Student: The target is an antibiotic biosynthesis monooxygenase from Terriglobales: MDHAVVLDVHMEAVPGRELELEKALLALVAPTREEPGCLTYLLHRNQEHSGRFLFYEKFRDQAALEAHLATSHFQKFAALRAAGNDPVAVVTVTKWNVVE

The starting design is a 70-residue minibinder: SKLKEKYEKIAILLAGMIIIVEPERAVKILLKLVDEKKAKKVAKVYIEIRKNGEKDFRKIYEKFLKALKQ

Here is the predicted structure of the unmutated complex.
């Protein structure tokens, strides 16, 4: 039985590239929210470190998450990272279960 | 070419998936995208990258692209 996939994604920009990363992350928000399988997609900036960001994400099931990673908007972001001057210094993904 | 563009898209997908999607799920995805022989070869690379802990996104992408082209 498939269950909602709940994750947070912490990202930290390469020093000096905080605004570039924020712009790239913000560009993901509207298109991701339009995906049929996206239930929640919220972008946050850390209050004390402007180069640290958090996505809180919820997708209907594992297949919906996999479809998200295959979208043109996600692949455009991934291509930016692959181009040889990746603005992302750190990425950490944590998966969560709903307790209640 | 269309084949090169296809492999570039698959390599980008795999690089983006590397820390999120477990290898057994990645194998299932690969089997939908390439033939079984190629899927098995690329899946070995996926497992190797996770085991080794490579963090350089471009290096991960290039390893997948190389494996797809062979």
């Amino acid at each position: 039985m498939d269950h909602a996939v709940v994750l947070d994604v912490h990202m930290e920009a390469v020093p000096g590239r905080e605004l570039e990363l924020e712009k790239a992350l913000l560009a993901l928000v509207a298109p991701t929210r339009e995906e049929p399988g996206c239930l929640t997609y919220l972008l946050h900036r850390n209050q004390e470190h402007s180069g640290r960001f958090l996505f809180y994400e919820k997708f209907r099931d594992q297949a919906a998450l996999e479809a998200h990673l295959a979208t043109s908007h996600f692949q455009k972001f991934a291509a930016l990272r692959a181009a040889g001057n990746d603005p992302v210094a750190v990425v950490t993904v944590t998966k969560w279960n709903v307790v209640e | 070419s269309k084949l090169k563009e296809k492999y570039e898209k698959i390599a980008i997908l795999l690089a983006g998936m590397i820390i999120i999607v477990e290898p057994e799920r990645a194998v299932k995805i690969l089997l939908k995208l390439v033939d079984e022989k190629k899927a098995k070869k690329v899946a070995k690379v996926y497992i190797e990258i996770r085991k080794n802990g490579e963090k350089d996104f471009r290096k991960i992408y290039e390893k997948f692209l190389k494996a797809l082209k062979q």

How does it sit?

Tutor: The binder's helix 1 lays I12, L13 and M17 against the target's helical surface from L69 to A79. Loop residues I19 and I20 reach target V93, helix 2 puts R25 and I29 against target E66, and helix 4 gathers F57, R58 and Y61 around target A82. All structures and binding effects here are computed and would need confirming by experiment.

Student: Is binding preserved, improved or reduced following I19K?

Tutor: Improved, the predictions say. Isoleucine rests on target V93, whereas lysine hydrogen-bonds to the backbone of target V91. A long side chain with a polar tip probably suits this exposed strand. The mutant becomes the working design.

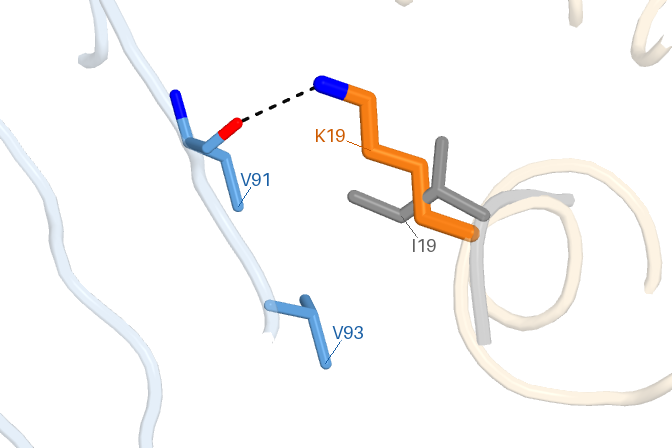
I19K beside target V91 and V93, with the old side chain gray, the new one orange and target residues blue. These views use one predicted model apiece and draw its polar contacts as dashes; the text follows the consensus of the predictions, so the two can differ.

Student: Does L14A make this a better binder?

Tutor: No, it is predicted to be about the same. Neither residue steadily touches the target, which may explain why trimming costs little. L14 stays.

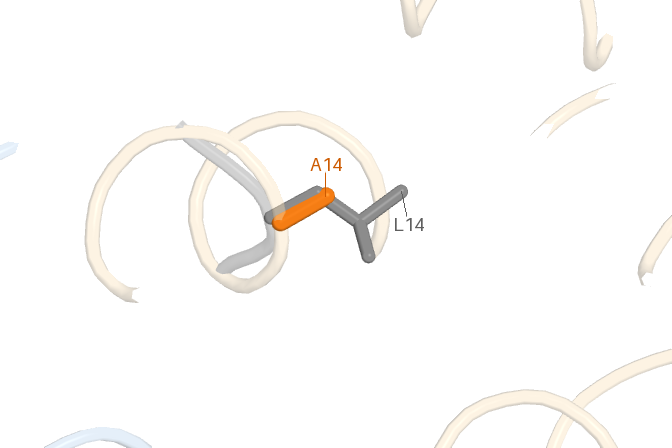
L14A, with no target residue close enough to draw.

Student: Do I29V, L31K and R58Q together reduce binding?

Tutor: No, predicted binding holds. The shorter V29 only grazes target E66, position 31 stays off the interface, and Q58 lies against target A82 and G84 as arginine does. None is kept.

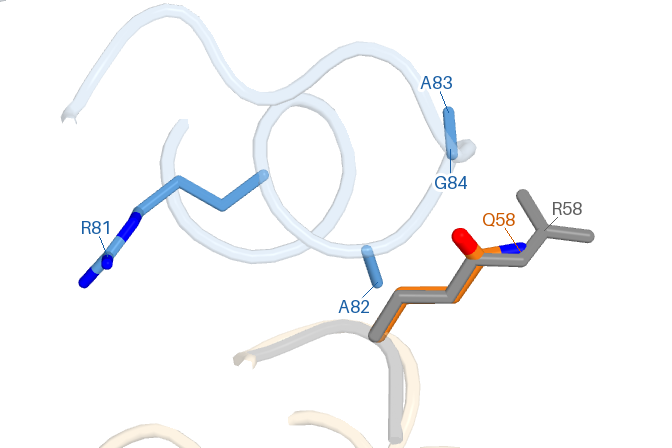
R58Q near target R81, A82, A83 and G84.

Student: Is binding preserved, improved or reduced with R58M?

Tutor: Greatly reduced in the model, so R58 stays. Methionine keeps target G84 but loses A82. Arginine and glutamine both touch A82 and can donate hydrogen bonds, so this helix end may favor a polar tip.

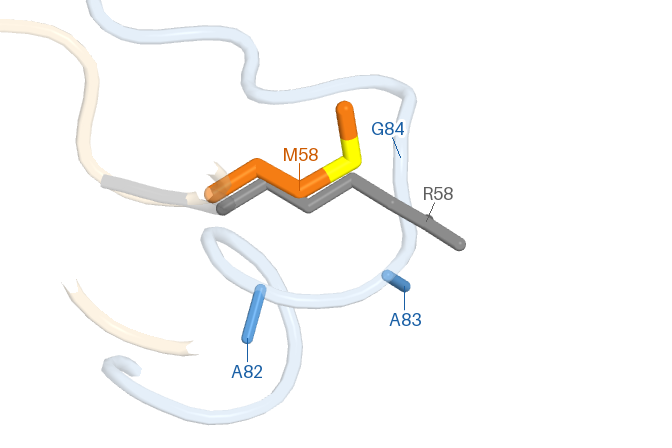
R58M near target A82, A83 and G84.

Student: Does G16S make a better binder?

Tutor: No, the prediction hardly moves. Glycine just brushes target L69 and F74, while serine settles against F74. There seems to be room for a small side chain, but we keep glycine.

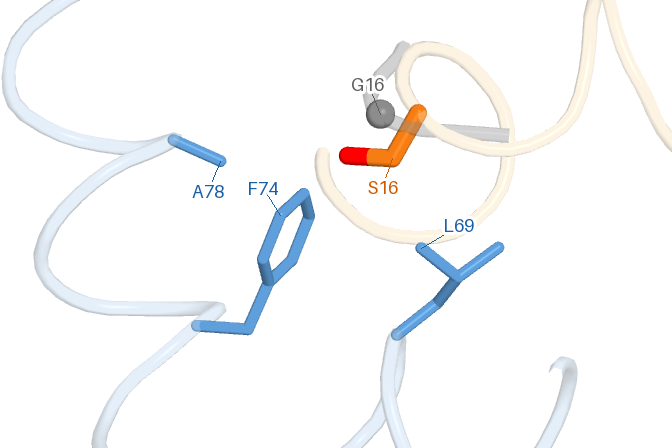
G16S with target L69, F74 and A78.

Student: Do I12V, F57W and Y61F reduce binding?

Tutor: Yes, predicted binding falls sharply, and they are dropped. V12 keeps target Q75 and A78 but loses A79. W57 retains phenylalanine's contacts and adds a hydrogen bond to the target A78 backbone, while F61 still meets A82. Shortening position 12 or enlarging 57 might spoil the fit, but the contacts don't settle it.

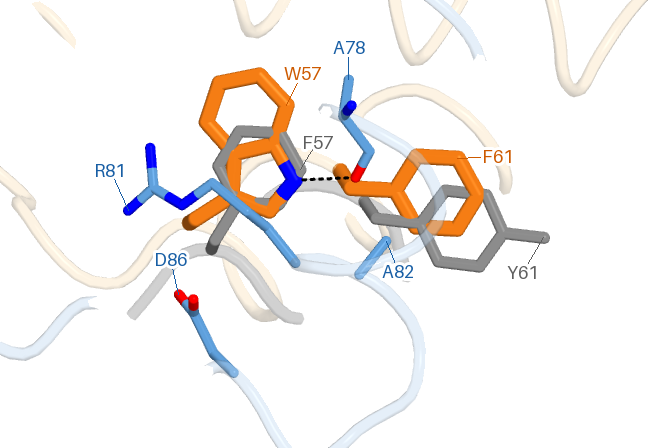
F57W and Y61F with target A78, R81, A82 and D86.

Student: What does K19R do to binding?

Tutor: It is predicted to preserve it. Arginine makes the same hydrogen bond to the target V91 backbone, so either long, basic side chain seems to serve. K19 remains.

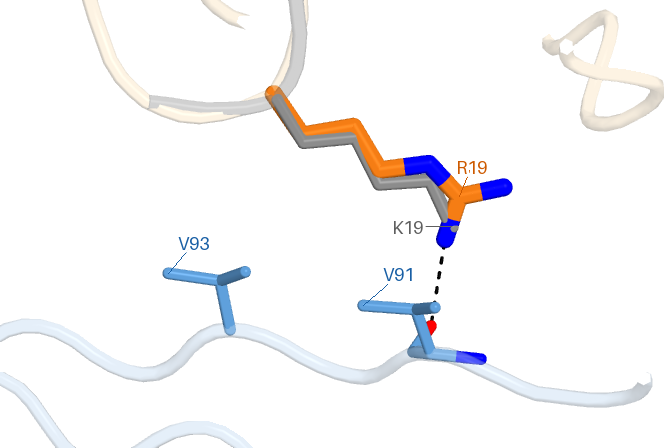
K19R beside target V91 and V93.

Student: Do I12L, I29L and F57Y make a better binder?

Tutor: No, a comparable one by prediction. L12 loses target Q75 but holds A78 and A79, L29 still meets E66, and Y57 covers A78, R81 and A82 like phenylalanine. Similar sizes probably preserve the fit. The working design stands.

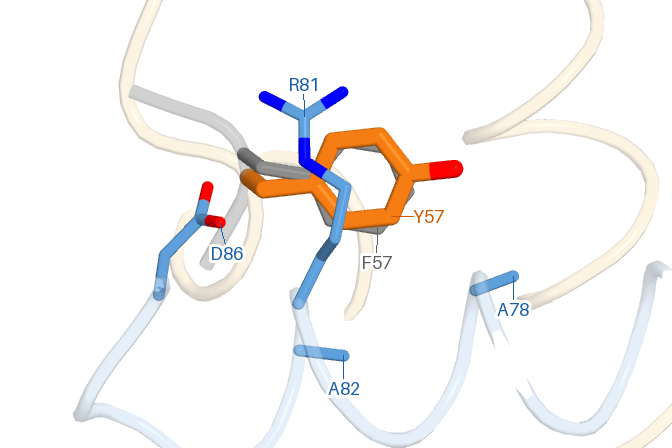
F57Y with target A78, R81, A82 and D86.

Student: Do G16K, E22L and F57W reduce binding?

Tutor: Yes, severely in the prediction, and we discard them. The mutant has no reliable placement, so its contacts can't be read. G16 sits close to target L69 and F74, where lysine might crowd the surface, and E22 only skims K95. Tryptophan at 57 recurs in a poor mutant, though again in company.

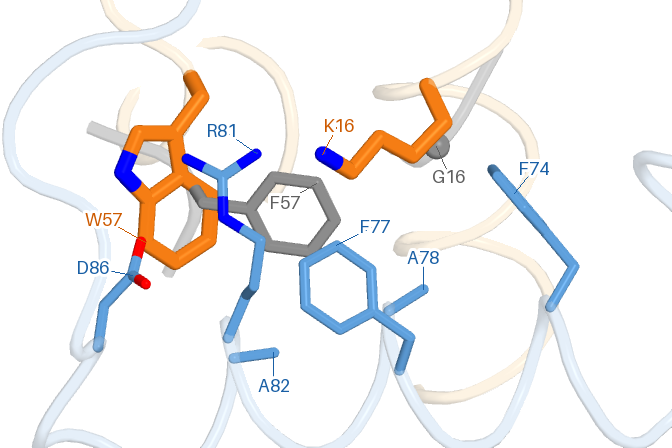
F57W and G16K with target F74, F77, A78, R81 and A82.

Student: Is binding preserved, improved or reduced by Y61F alone?

Tutor: Preserved, as modelled. Both rings lie on target A82, so the hydroxyl looks dispensable. That shifts suspicion for the earlier loss toward I12V, F57W or the combination. Y61 stays.

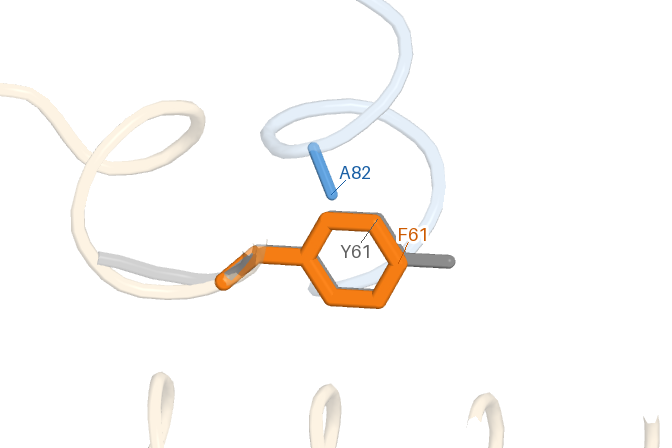
Y61F beside target A82.

Student: Do K19R, I20V and R25K make a better binder?

Tutor: No, a much worse one is predicted, and none is kept. R19 retains the bond to target V91. V20 trades target L69 for L7, still touching L65 and V93. K25 keeps the salt bridge to target E66 but loses arginine's packing against it. Since K19R alone is tolerated, the other changes are likelier causes.

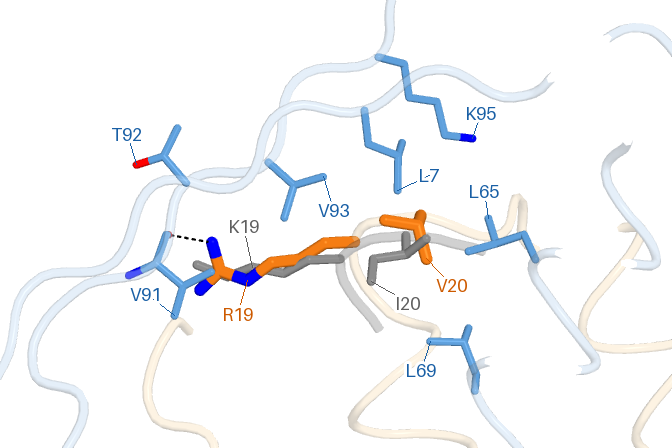
I20V and K19R with target L7, L65, L69, V91, V93 and K95.

Student: Do I12N, I20F and R25Y reduce binding?

Tutor: Yes, the computed loss is large, with no dependable bound arrangement. Asparagine brings a polar group to the target's A78 and A79, phenylalanine adds bulk where isoleucine fits among L65, L69 and V93, and tyrosine cannot form a salt bridge with E66. Any could contribute, and all are dropped.

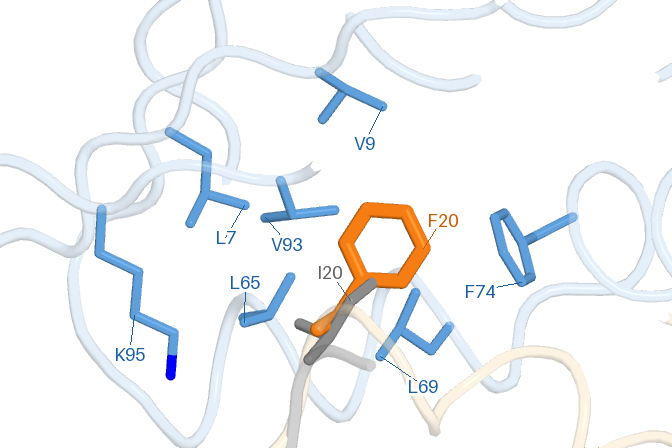
I20F with target L7, L65, L69, F74, V93 and K95.

Student: How does binding fare with I12V, I20W and Y61I?

Tutor: It is predicted to be far weaker, and the binder's placement is uncertain. Tryptophan may be too large for the space beside target L65, while the other changes shorten position 12 and remove the ring over target A82. We can't separate these effects, and keep none.

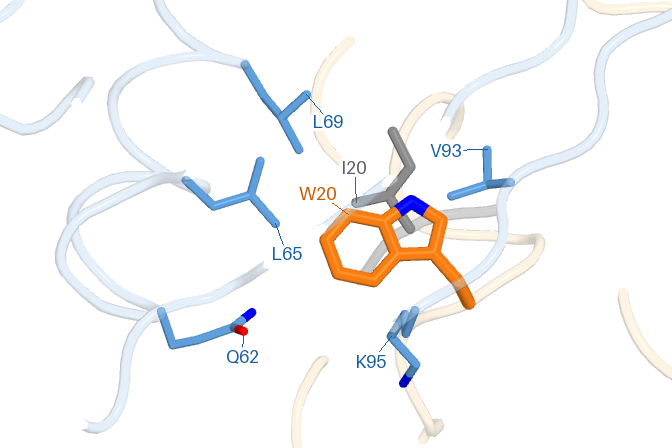
I20W with target Q62, L65, L69, V93 and K95.

Student: Do G16S, I20T and E62L make a better binder?

Tutor: Yes, they are predicted to, and this becomes the working design. S16 meets target F74. T20 keeps target L65, gives up L69, V93 and the backbone bond to K95, and makes a backbone hydrogen bond with target Q62. Binder K19 now rests on target V93, and binder V21 on target E66. The binder's own position 62 has no steady contact before or after. G16S alone changes little, so a resettled loop is a plausible explanation, but neither other change is isolated.

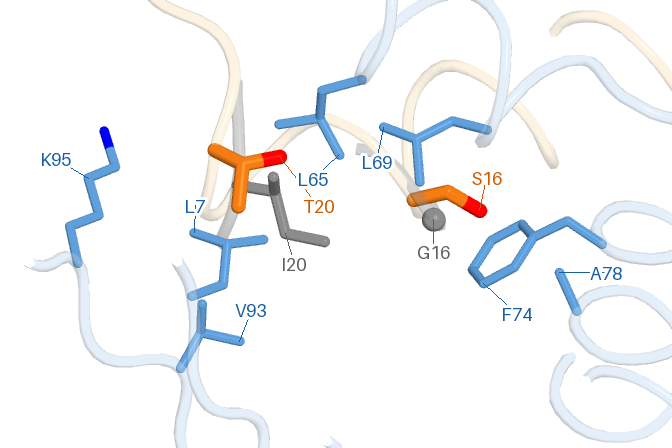
I20T and G16S with target L7, L65, L69, F74, V93 and K95.

Student: Does Y61F reduce binding in this new setting?

Tutor: No, modelled binding holds. Either ring again covers target A82, and tyrosine stays.

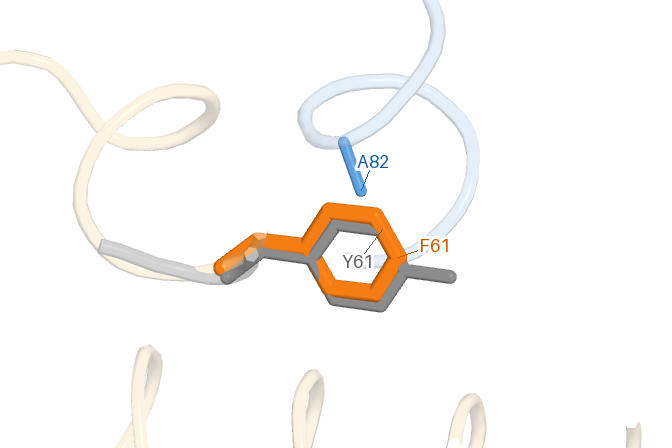
Y61F next to target A82.

Student: Is binding preserved, improved or reduced following K19L, R25F and F57D?

Tutor: Heavily reduced, by prediction, with no trustworthy complex to inspect. Leucine removes the polar tip near target V93, phenylalanine cannot pair with E66 as arginine does, and aspartate replaces the ring over A78, R81 and A82 with a small charged group. Each is a plausible cause, and none is kept.

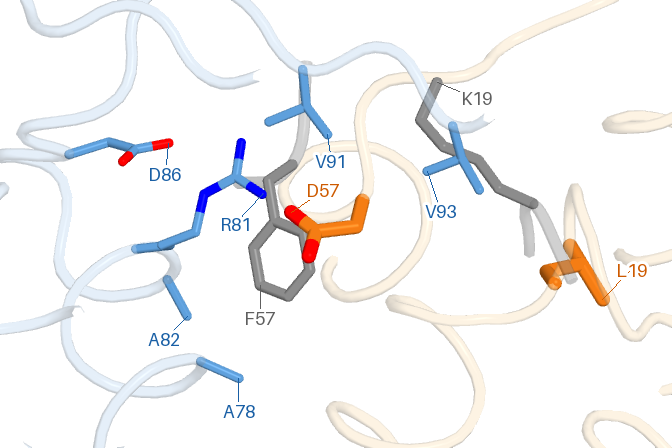
F57D and K19L laid onto the working design's pose, with target A78, R81, A82, D86, V91 and V93.

Student: Which design comes out best?

Tutor: The one carrying G16S, I19K, I20T and E62L. It is predicted to bind better than the start, with a confidently modelled interface: SKLKEKYEKIAILLASMIKTVEPERAVKILLKLVDEKKAKKVAKVYIEIRKNGEKDFRKIYLKFLKALKQ

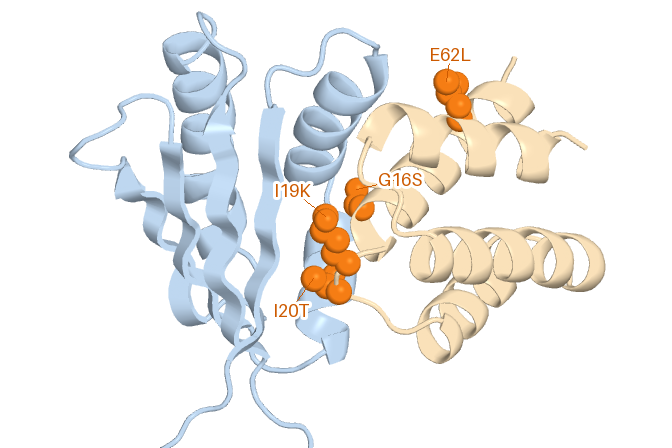
The final complex, with the target pale blue, the binder pale orange and side chains that differ from the start as orange spheres.

Student: So what does this target want from a binder?

Tutor: The predictions favor nonpolar cover for its helical surface: isoleucine or leucine at binder 12 over A78 and A79, with L13 and M17 on L69, and a small residue at 16 beside F74. Around target A82 they favor phenylalanine or tyrosine at both 57 and 61, and a polar tip at 58, where arginine hydrogen-bonds to the A82 backbone in the final model.

In the binder's loop, they favor lysine or arginine at 19 and a compact residue at 20, with threonine in the best combination. Arginine at 25 supplies both packing and a salt bridge to target E66.

The clearest thing to avoid is methionine at 58. Lysine at 16, large rings at 20, valine or asparagine at 12, tryptophan or aspartate at 57 and replacements for R25 also look risky, though the evidence against them comes only from combined changes.